The binder covers a mostly helical face of a toxin from Sphingomonadaceae, where hydrophobic and charged side chains lie together beside a strand.

The target sequence is: MTSIAFAPGARNDLIDIWSYTFDHWGVEQADAYTADIHAALHAAADQSPKAQSINMVRAGYWRIRTGSHICYFTRADKDIIVMRILHERMDAASIL

The starting binder is a nanobody, numbered sequentially along its chain: QVQLVESGGGLVQPGGSLRLSCAASGSRSGFYIMGWYRQAPGEQRESVASMILGIILEYADSVKGRFTISRDNAKNTVALQMNSLKPEDTAVYYCHAESGRRGKREDYWGQGTQVTVSS

The two are predicted to dock like this:
């Protein structure tokens, strides 16, 4: 059974995204947006073609877009480990 | 004022099941982490299971495969389904939540509910 784990950076990113969305658009939008992130991560764990290897940028890393954010993760057996969830306008190469 | 109210504890025989529930209220910023801790007499409080926003964060190794954490549609209620209970699961179970603004997080605790697994 596949599972999704969150590194400390990704955990904080998810909280920040939820809180930002909550502050601007309320709880229903915040929950819906973070549910979309979760669904994208499940798709990535299920080998979705939308998940892209970025080995040339950082060895072992993958990414998948959801909304205005990009989830960066690694794979361990059948699990994924989410390393960061960054806004699309951020420079991932500098941050990762 | 933040309040966490646990329910569902009790006495059960080994191999039995219980379902704990926790209702959280009073936060303007919502509760992004909710979970369960337990403390047996003479022992330190230990994490049992936790969720971030509806995503399972972790389970204690001793409860994996037997306990299931879930969050209600309201997002402010968390439940712990405890199956295949053992005497070593006997403890006071505490609801835990994290809330607060960015950079100013606070932990909240319920008063606890007793779970006793005995013949």

All structures and outcomes here come from a structural model, so they are likely but untested predictions.

At the start, binder Y32 in CDR1 rests on target I15. In CDR2, I52 also meets target I15, L53 lies against target L14, W18 and T34, I55 against target F6 and H38, and L57 against target R11. In CDR3, R102 pairs with target D16, while R105 hydrogen-bonds to target N12 and touches I15. Each mutant is made from the best design so far and compared with it. Substitutions, always in the binder, carry forward only when predicted binding improves.

What does I52→L do in CDR2? Predicted binding is unchanged. The side chain trades contact with target I15 for neighbouring L14. One hydrophobic contact replaces another, which may explain the even result.

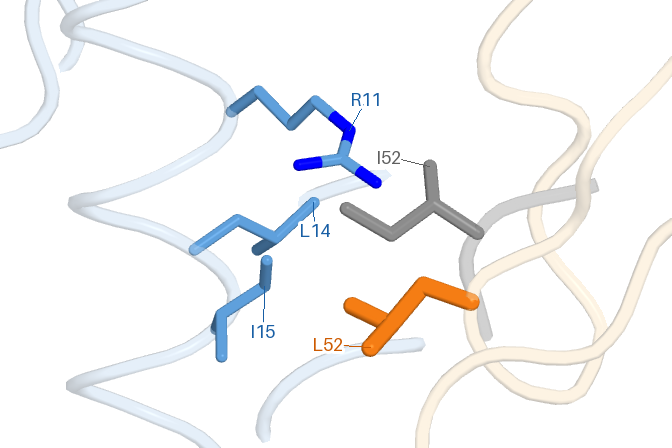
I52→L beside target R11, L14 and I15, with the old side chain gray, the new one orange and target residues blue. Each close-up shows one of several predicted models, with close polar atoms joined by dashes; only those that persist from model to model count as bonds in the text.

How does R28→M + I52→L + L53→F + R102→G fare? It is predicted to bind worse, and the model cannot place it reliably. Glycine cannot keep R102's salt bridge to target D16, and phenylalanine might crowd target L14, W18 and T34, but neither explanation can be checked without a dependable structure.

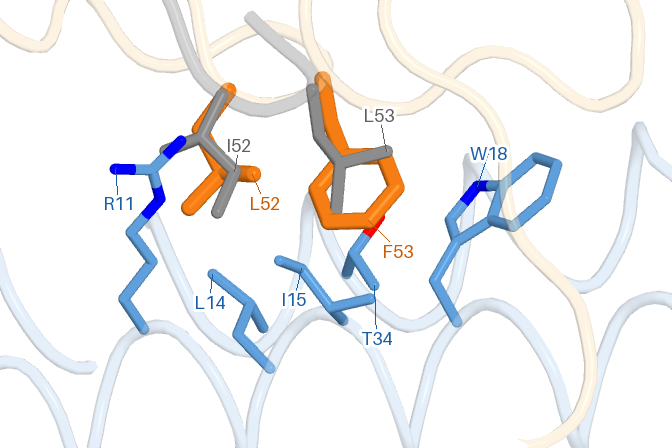
L53→F and I52→L with target R11, L14, I15, W18 and T34.

What about I56→V, also in CDR2? The model predicts no real difference. Both residues only graze target I4, so removing a methyl group probably costs little in this pose.

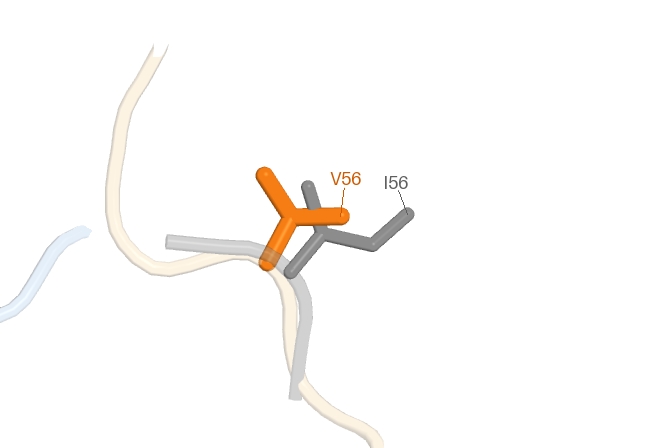
I56→V, with no target residue near enough to draw.

What follows from L53→V? A large predicted gain, and this becomes the best design so far. Valine keeps target L14 and W18 but lets go of T34. Binder I55 picks up T34, and I56 now lies against target F6 and R11, although binder R105 leaves I15. The shorter side chain may let the rest of this CDR2 settle more closely onto the target.

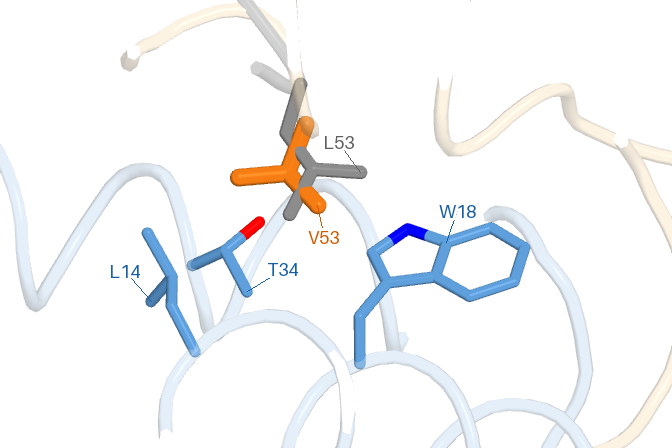
L53→V with target L14, W18 and T34.

How does the interface respond to I55→F? Predicted binding is improved, and F55 is kept. The partners remain target F6, L14, T34 and H38. A broad aromatic ring plausibly covers this patch, which has two rings of its own, more fully than isoleucine does.

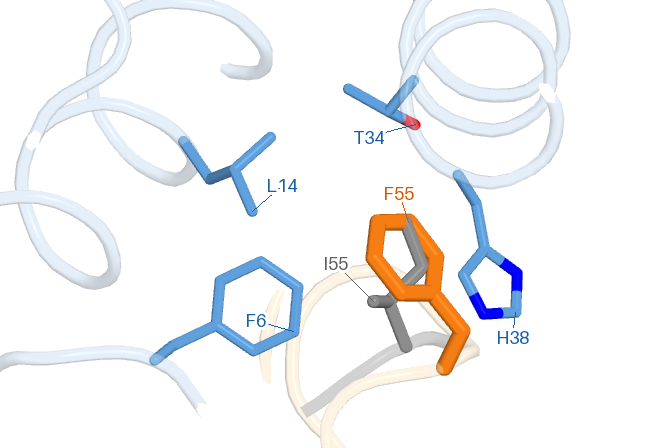
I55→F among target F6, L14, T34 and H38.

What happens with Y32→F + V53→G + R101→K + R105→T? The mutant is predicted to bind much worse. F32 retains target I15 and W18, and K101 forms a salt bridge with target D23, but G53 gives up the packing on L14 and W18, and T105 loses the bridge to D16. The binder shifts, pulling its I56 off target F6 and L14 and its E58 away from R11. Removing the side chain at 53 is a plausible cause, though it is not isolated.

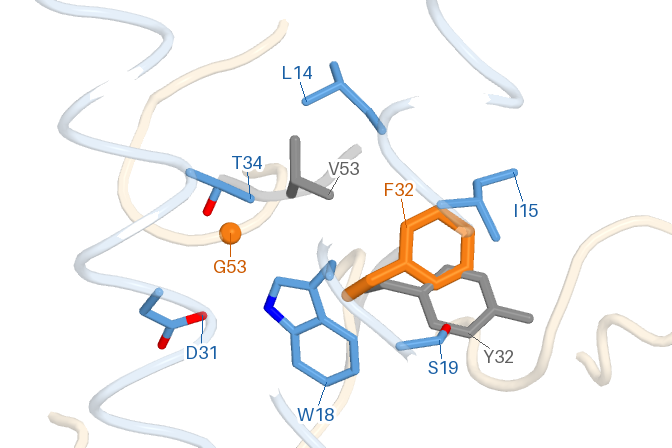
Y32→F and V53→G with target L14, I15, W18, S19, D31 and T34.

Where does G30→S + F31→Y + Y32→F + I56→V lead? To a large predicted loss, with no trustworthy pose. Beforehand, binder G30 and F31 only skim target W18, Y32 rests on I15 and W18, and I56 on F6 and L14. Three adjacent substitutions might reshape CDR1, and position 56 is now more engaged than before, but the cause is unresolved.

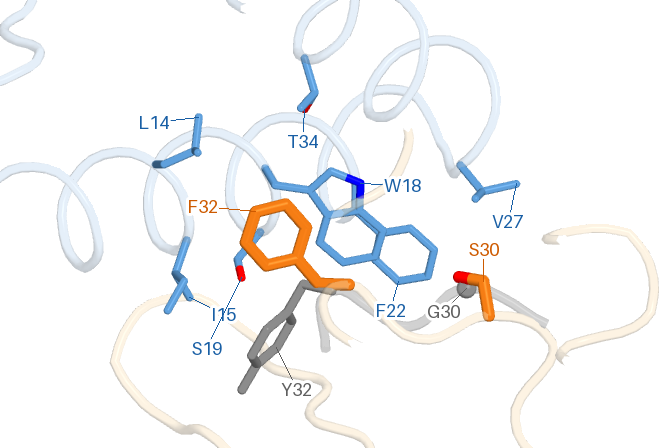
Y32→F and G30→S with target L14, I15, W18, S19, F22, V27 and T34.

What is the effect of G100→K in CDR3? Predicted binding stays about level. Where glycine hardly reaches target S19, lysine lies against it and forms a salt bridge with D16. Binder R102 gains a backbone hydrogen bond to target D23, while R101 loses its packing there. Exposed charges already interact well with water, so the new pair may add little.

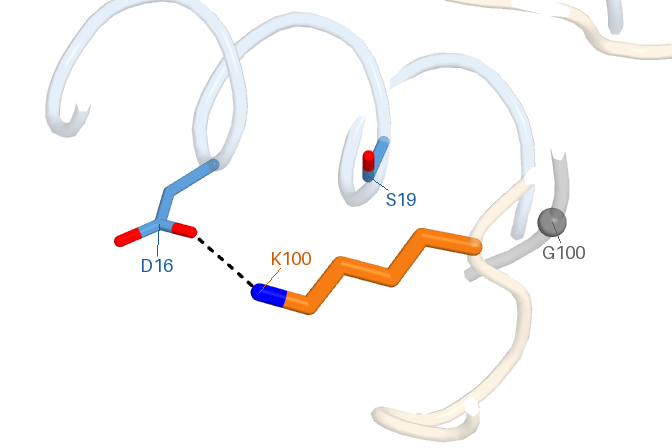
G100→K beside target D16 and S19.

And R28→G + E58→D + R102→F + R105→E? Predicted binding is essentially unchanged. Position 28 stays marginal near target F22, D58 keeps the salt bridge to target R11, and binder I56 leaves L14. Both arginines' bridges to target D16 disappear, with F102 just brushing D23 and E105 finding no stable partner. Those bridges therefore seem dispensable in this setting.

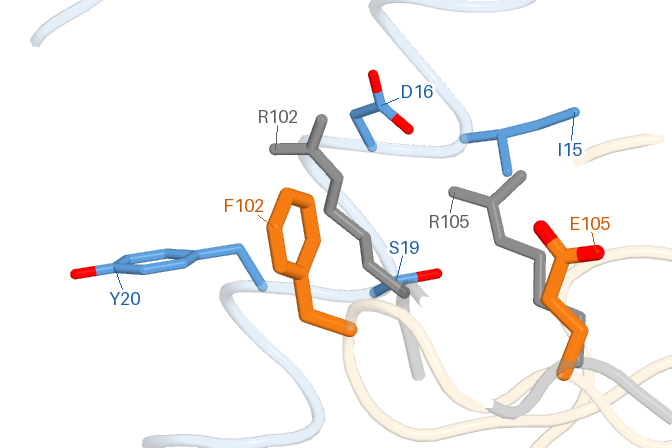
R102→F and R105→E near target I15, D16, S19 and Y20.

What comes of R28→G + G100→K + R102→Y + D107→E? It is predicted to bind better, and all four substitutions carry forward. K100 pairs with target D16, lies along S19 and hydrogen-bonds to it through the backbone. Y102 leaves D16 for packing and a backbone hydrogen bond at target D23, while binder R101 moves its packing from D23 to F22. Positions 28 and 107 make little or no contact. Since G100→K alone is neutral, the benefit may come from spreading CDR3 along the helix, but no single substitution can be credited.

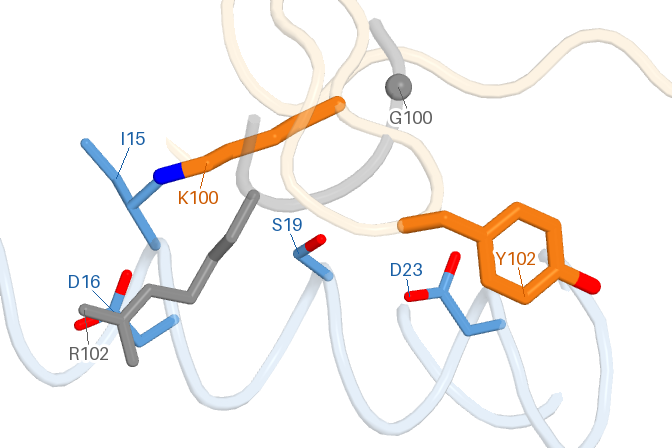
R102→Y and G100→K with target I15, D16, S19 and D23, the old binder laid onto the new pose.

How does S29→I + V53→L + E58→D + Y102→F compare? Predicted binding is sharply reduced, and no reliable pose emerges. The mutant enlarges a residue near target F22 and another on L14 and W18, shortens the partner of R11, and removes a hydroxyl near D23. With no new contacts to inspect, the loss remains unexplained.

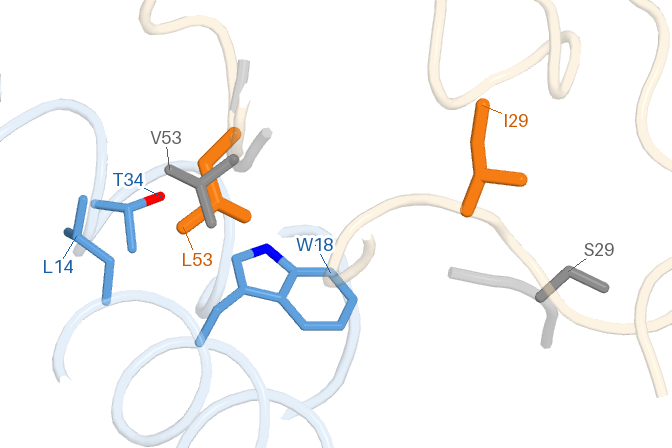
V53→L and S29→I with target L14, W18 and T34.

What does E58→D do by itself? It brings neither a predicted gain nor a loss. The shorter acid still pairs with target R11, although binder I52 loses its contact with that arginine. Either acid appears to serve.

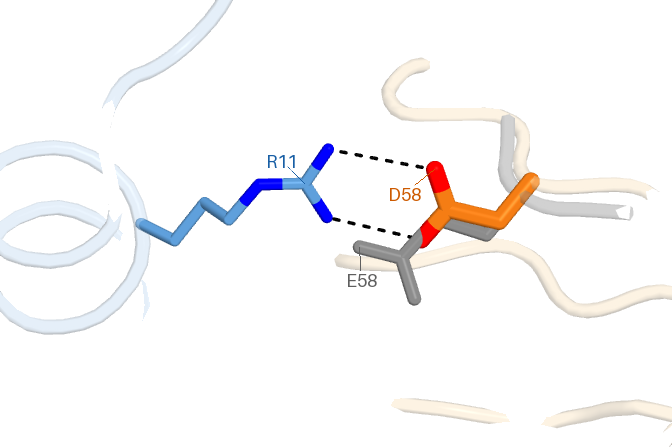
E58→D beside target R11.

What is the result of V53→A? The mutant is predicted to bind worse. Alanine keeps target W18 and gains a backbone hydrogen bond to T34, but no longer reaches L14. Binder I52 also leaves target R11, and K100 loses its packing on S19. A single methyl group seems too small to cover the hydrophobic surface between L14 and W18.

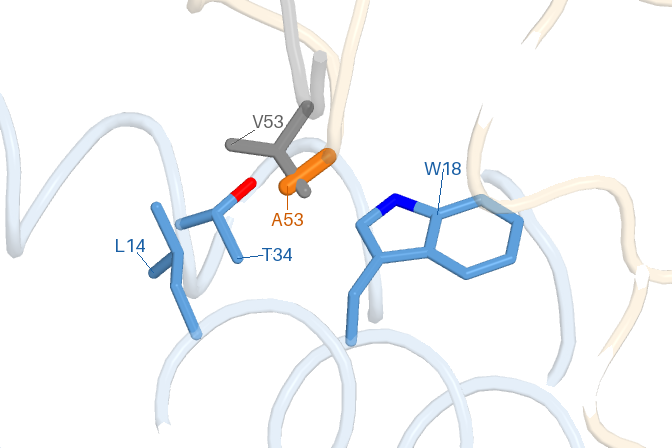
V53→A with target L14, W18 and T34.

How does the binder take I56→P + S99→P + K100→R + Y102→V? The outcome is a large predicted loss. P56 moves from target F6 and R11 to H38, and P99 makes no stable contact. R100 keeps target D16 but loses S19, and V102 loses D23. The pose shifts and, despite some new contacts, binder Y32 leaves target W18 and V53 leaves L14. Prolines restrict the backbone and might distort both loops, though their effect is not separated from the others.

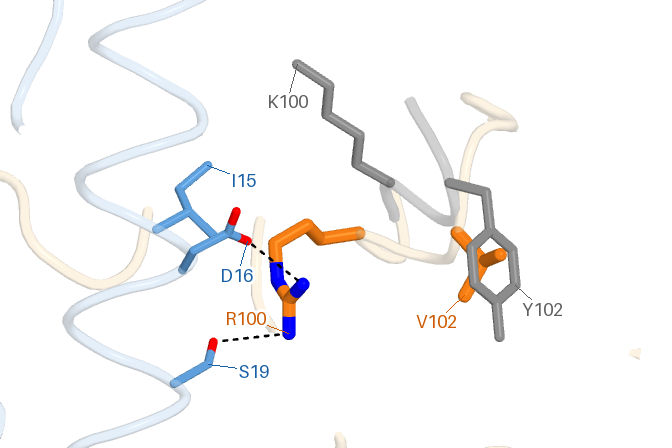
K100→R and Y102→V with target I15, D16 and S19, the old binder laid onto the new pose.

What about I56→L + E58→D + R101→I + Y102→S? Predicted binding is reduced. L56 and D58 preserve their contacts around target F6 and R11. I101, however, gives up packing on target F22 and the salt bridge to D23. S102 keeps the backbone hydrogen bond to D23 without tyrosine's packing, and binder K100 loses its packing on S19. Thinner coverage by CDR3 is the likeliest explanation.

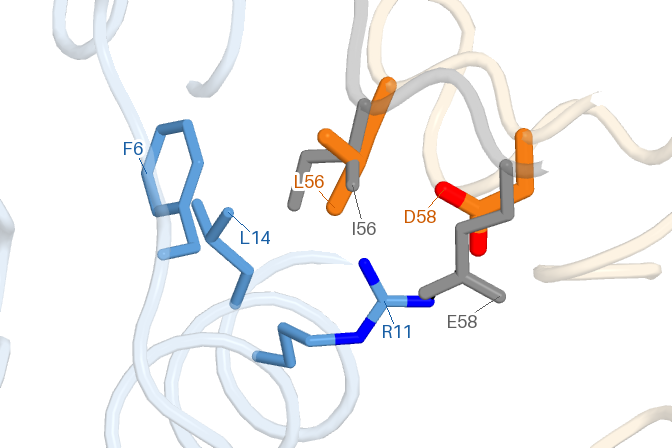
I56→L and E58→D with target F6, R11 and L14.

What does I52→L + V53→L + G54→S + E58→D produce? A predicted gain, making it the best design so far. L52 keeps target R11 and I15, L53 adds T34 to L14 and W18, and D58 holds R11. S54 has no stable contact, while binder R101 regains packing on target D23. Valine does much better than leucine at 53 in the starting design, so the preferred size appears to depend on the neighbours, now including F55 and S54. The contacts do not reveal which substitution matters most.

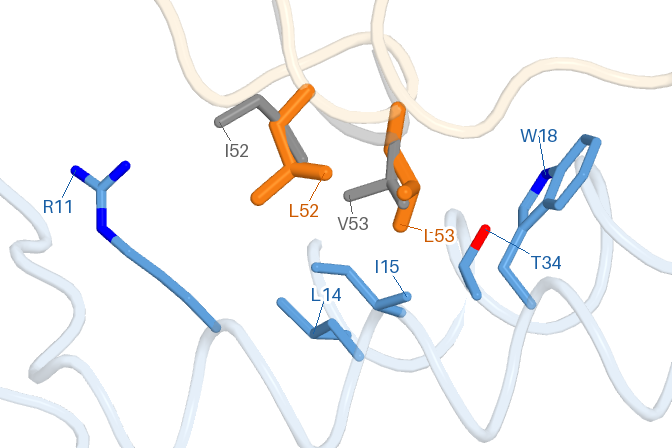
V53→L and I52→L with target R11, L14, I15, W18 and T34.

What happens with Y32→R in CDR1? It is predicted to bind far worse. Arginine keeps target I15 and adds W18, and binder R101 gains a hydrogen bond to the backbone of F22. Yet binder L52 loses target R11, F55 loses T34, and K100 loses its packing on S19. A flexible, charged side chain probably suits this hydrophobic spot poorly and unsettles the neighbouring loops.

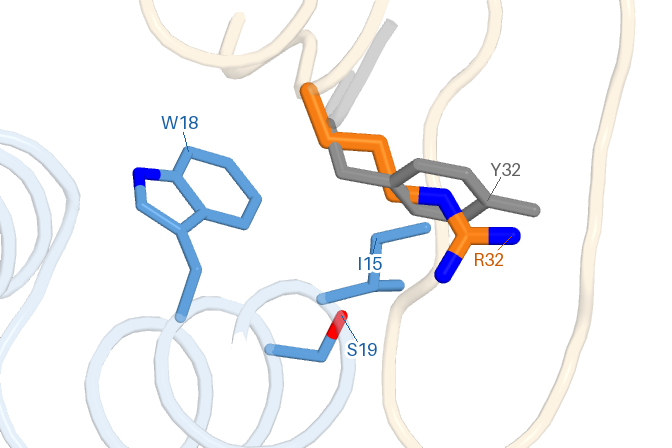
Y32→R with target I15, W18 and S19.

The best design overall carries R28→G + I52→L + G54→S + I55→F + E58→D + G100→K + R102→Y + D107→E. It is predicted to bind far better than the start, with a confidently modelled interface.

Its sequence is: QVQLVESGGGLVQPGGSLRLSCAASGSGSGFYIMGWYRQAPGEQRESVASMLLSFILDYADSVKGRFTISRDNAKNTVALQMNSLKPEDTAVYYCHAESKRYGKREEYWGQGTQVTVSS

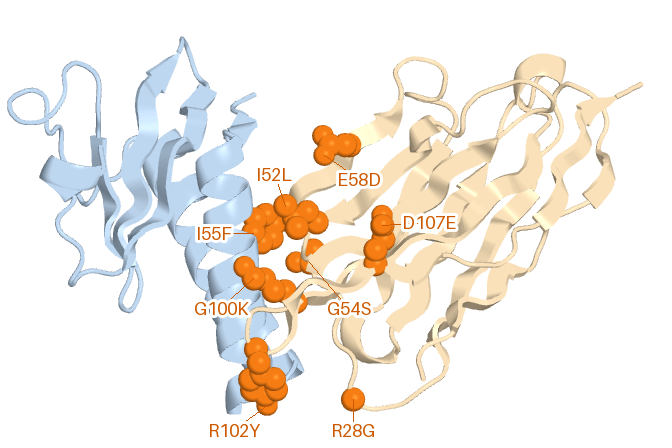
The whole final complex, with the target pale blue, the binder pale orange and side chains that differ from the start as orange spheres.

For this target, the predictions favor hydrophobic coverage of F6, L14, I15 and W18, mainly from CDR2. Binder position 53 needs a medium aliphatic side chain on target L14 and W18, valine or leucine according to its neighbours. Position 55 prefers phenylalanine to isoleucine against target F6, L14, T34 and H38. Isoleucine or leucine at 52 and tyrosine at 32 cover target I15, while binder I56 rests on F6.

Around that core, the favored arrangement has either acid at binder 58 facing target R11, with K100, R101 and Y102 spanning target D16, S19, F22 and D23. Packing along this helix appears to matter more than an extra salt bridge to D16.

The predictions argue against alanine at binder 53 and arginine at 32. Glycine or phenylalanine at 53, loop prolines, clustered CDR1 substitutions and smaller side chains at 101 and 102 also call for caution, although their predicted losses come only from combined mutants.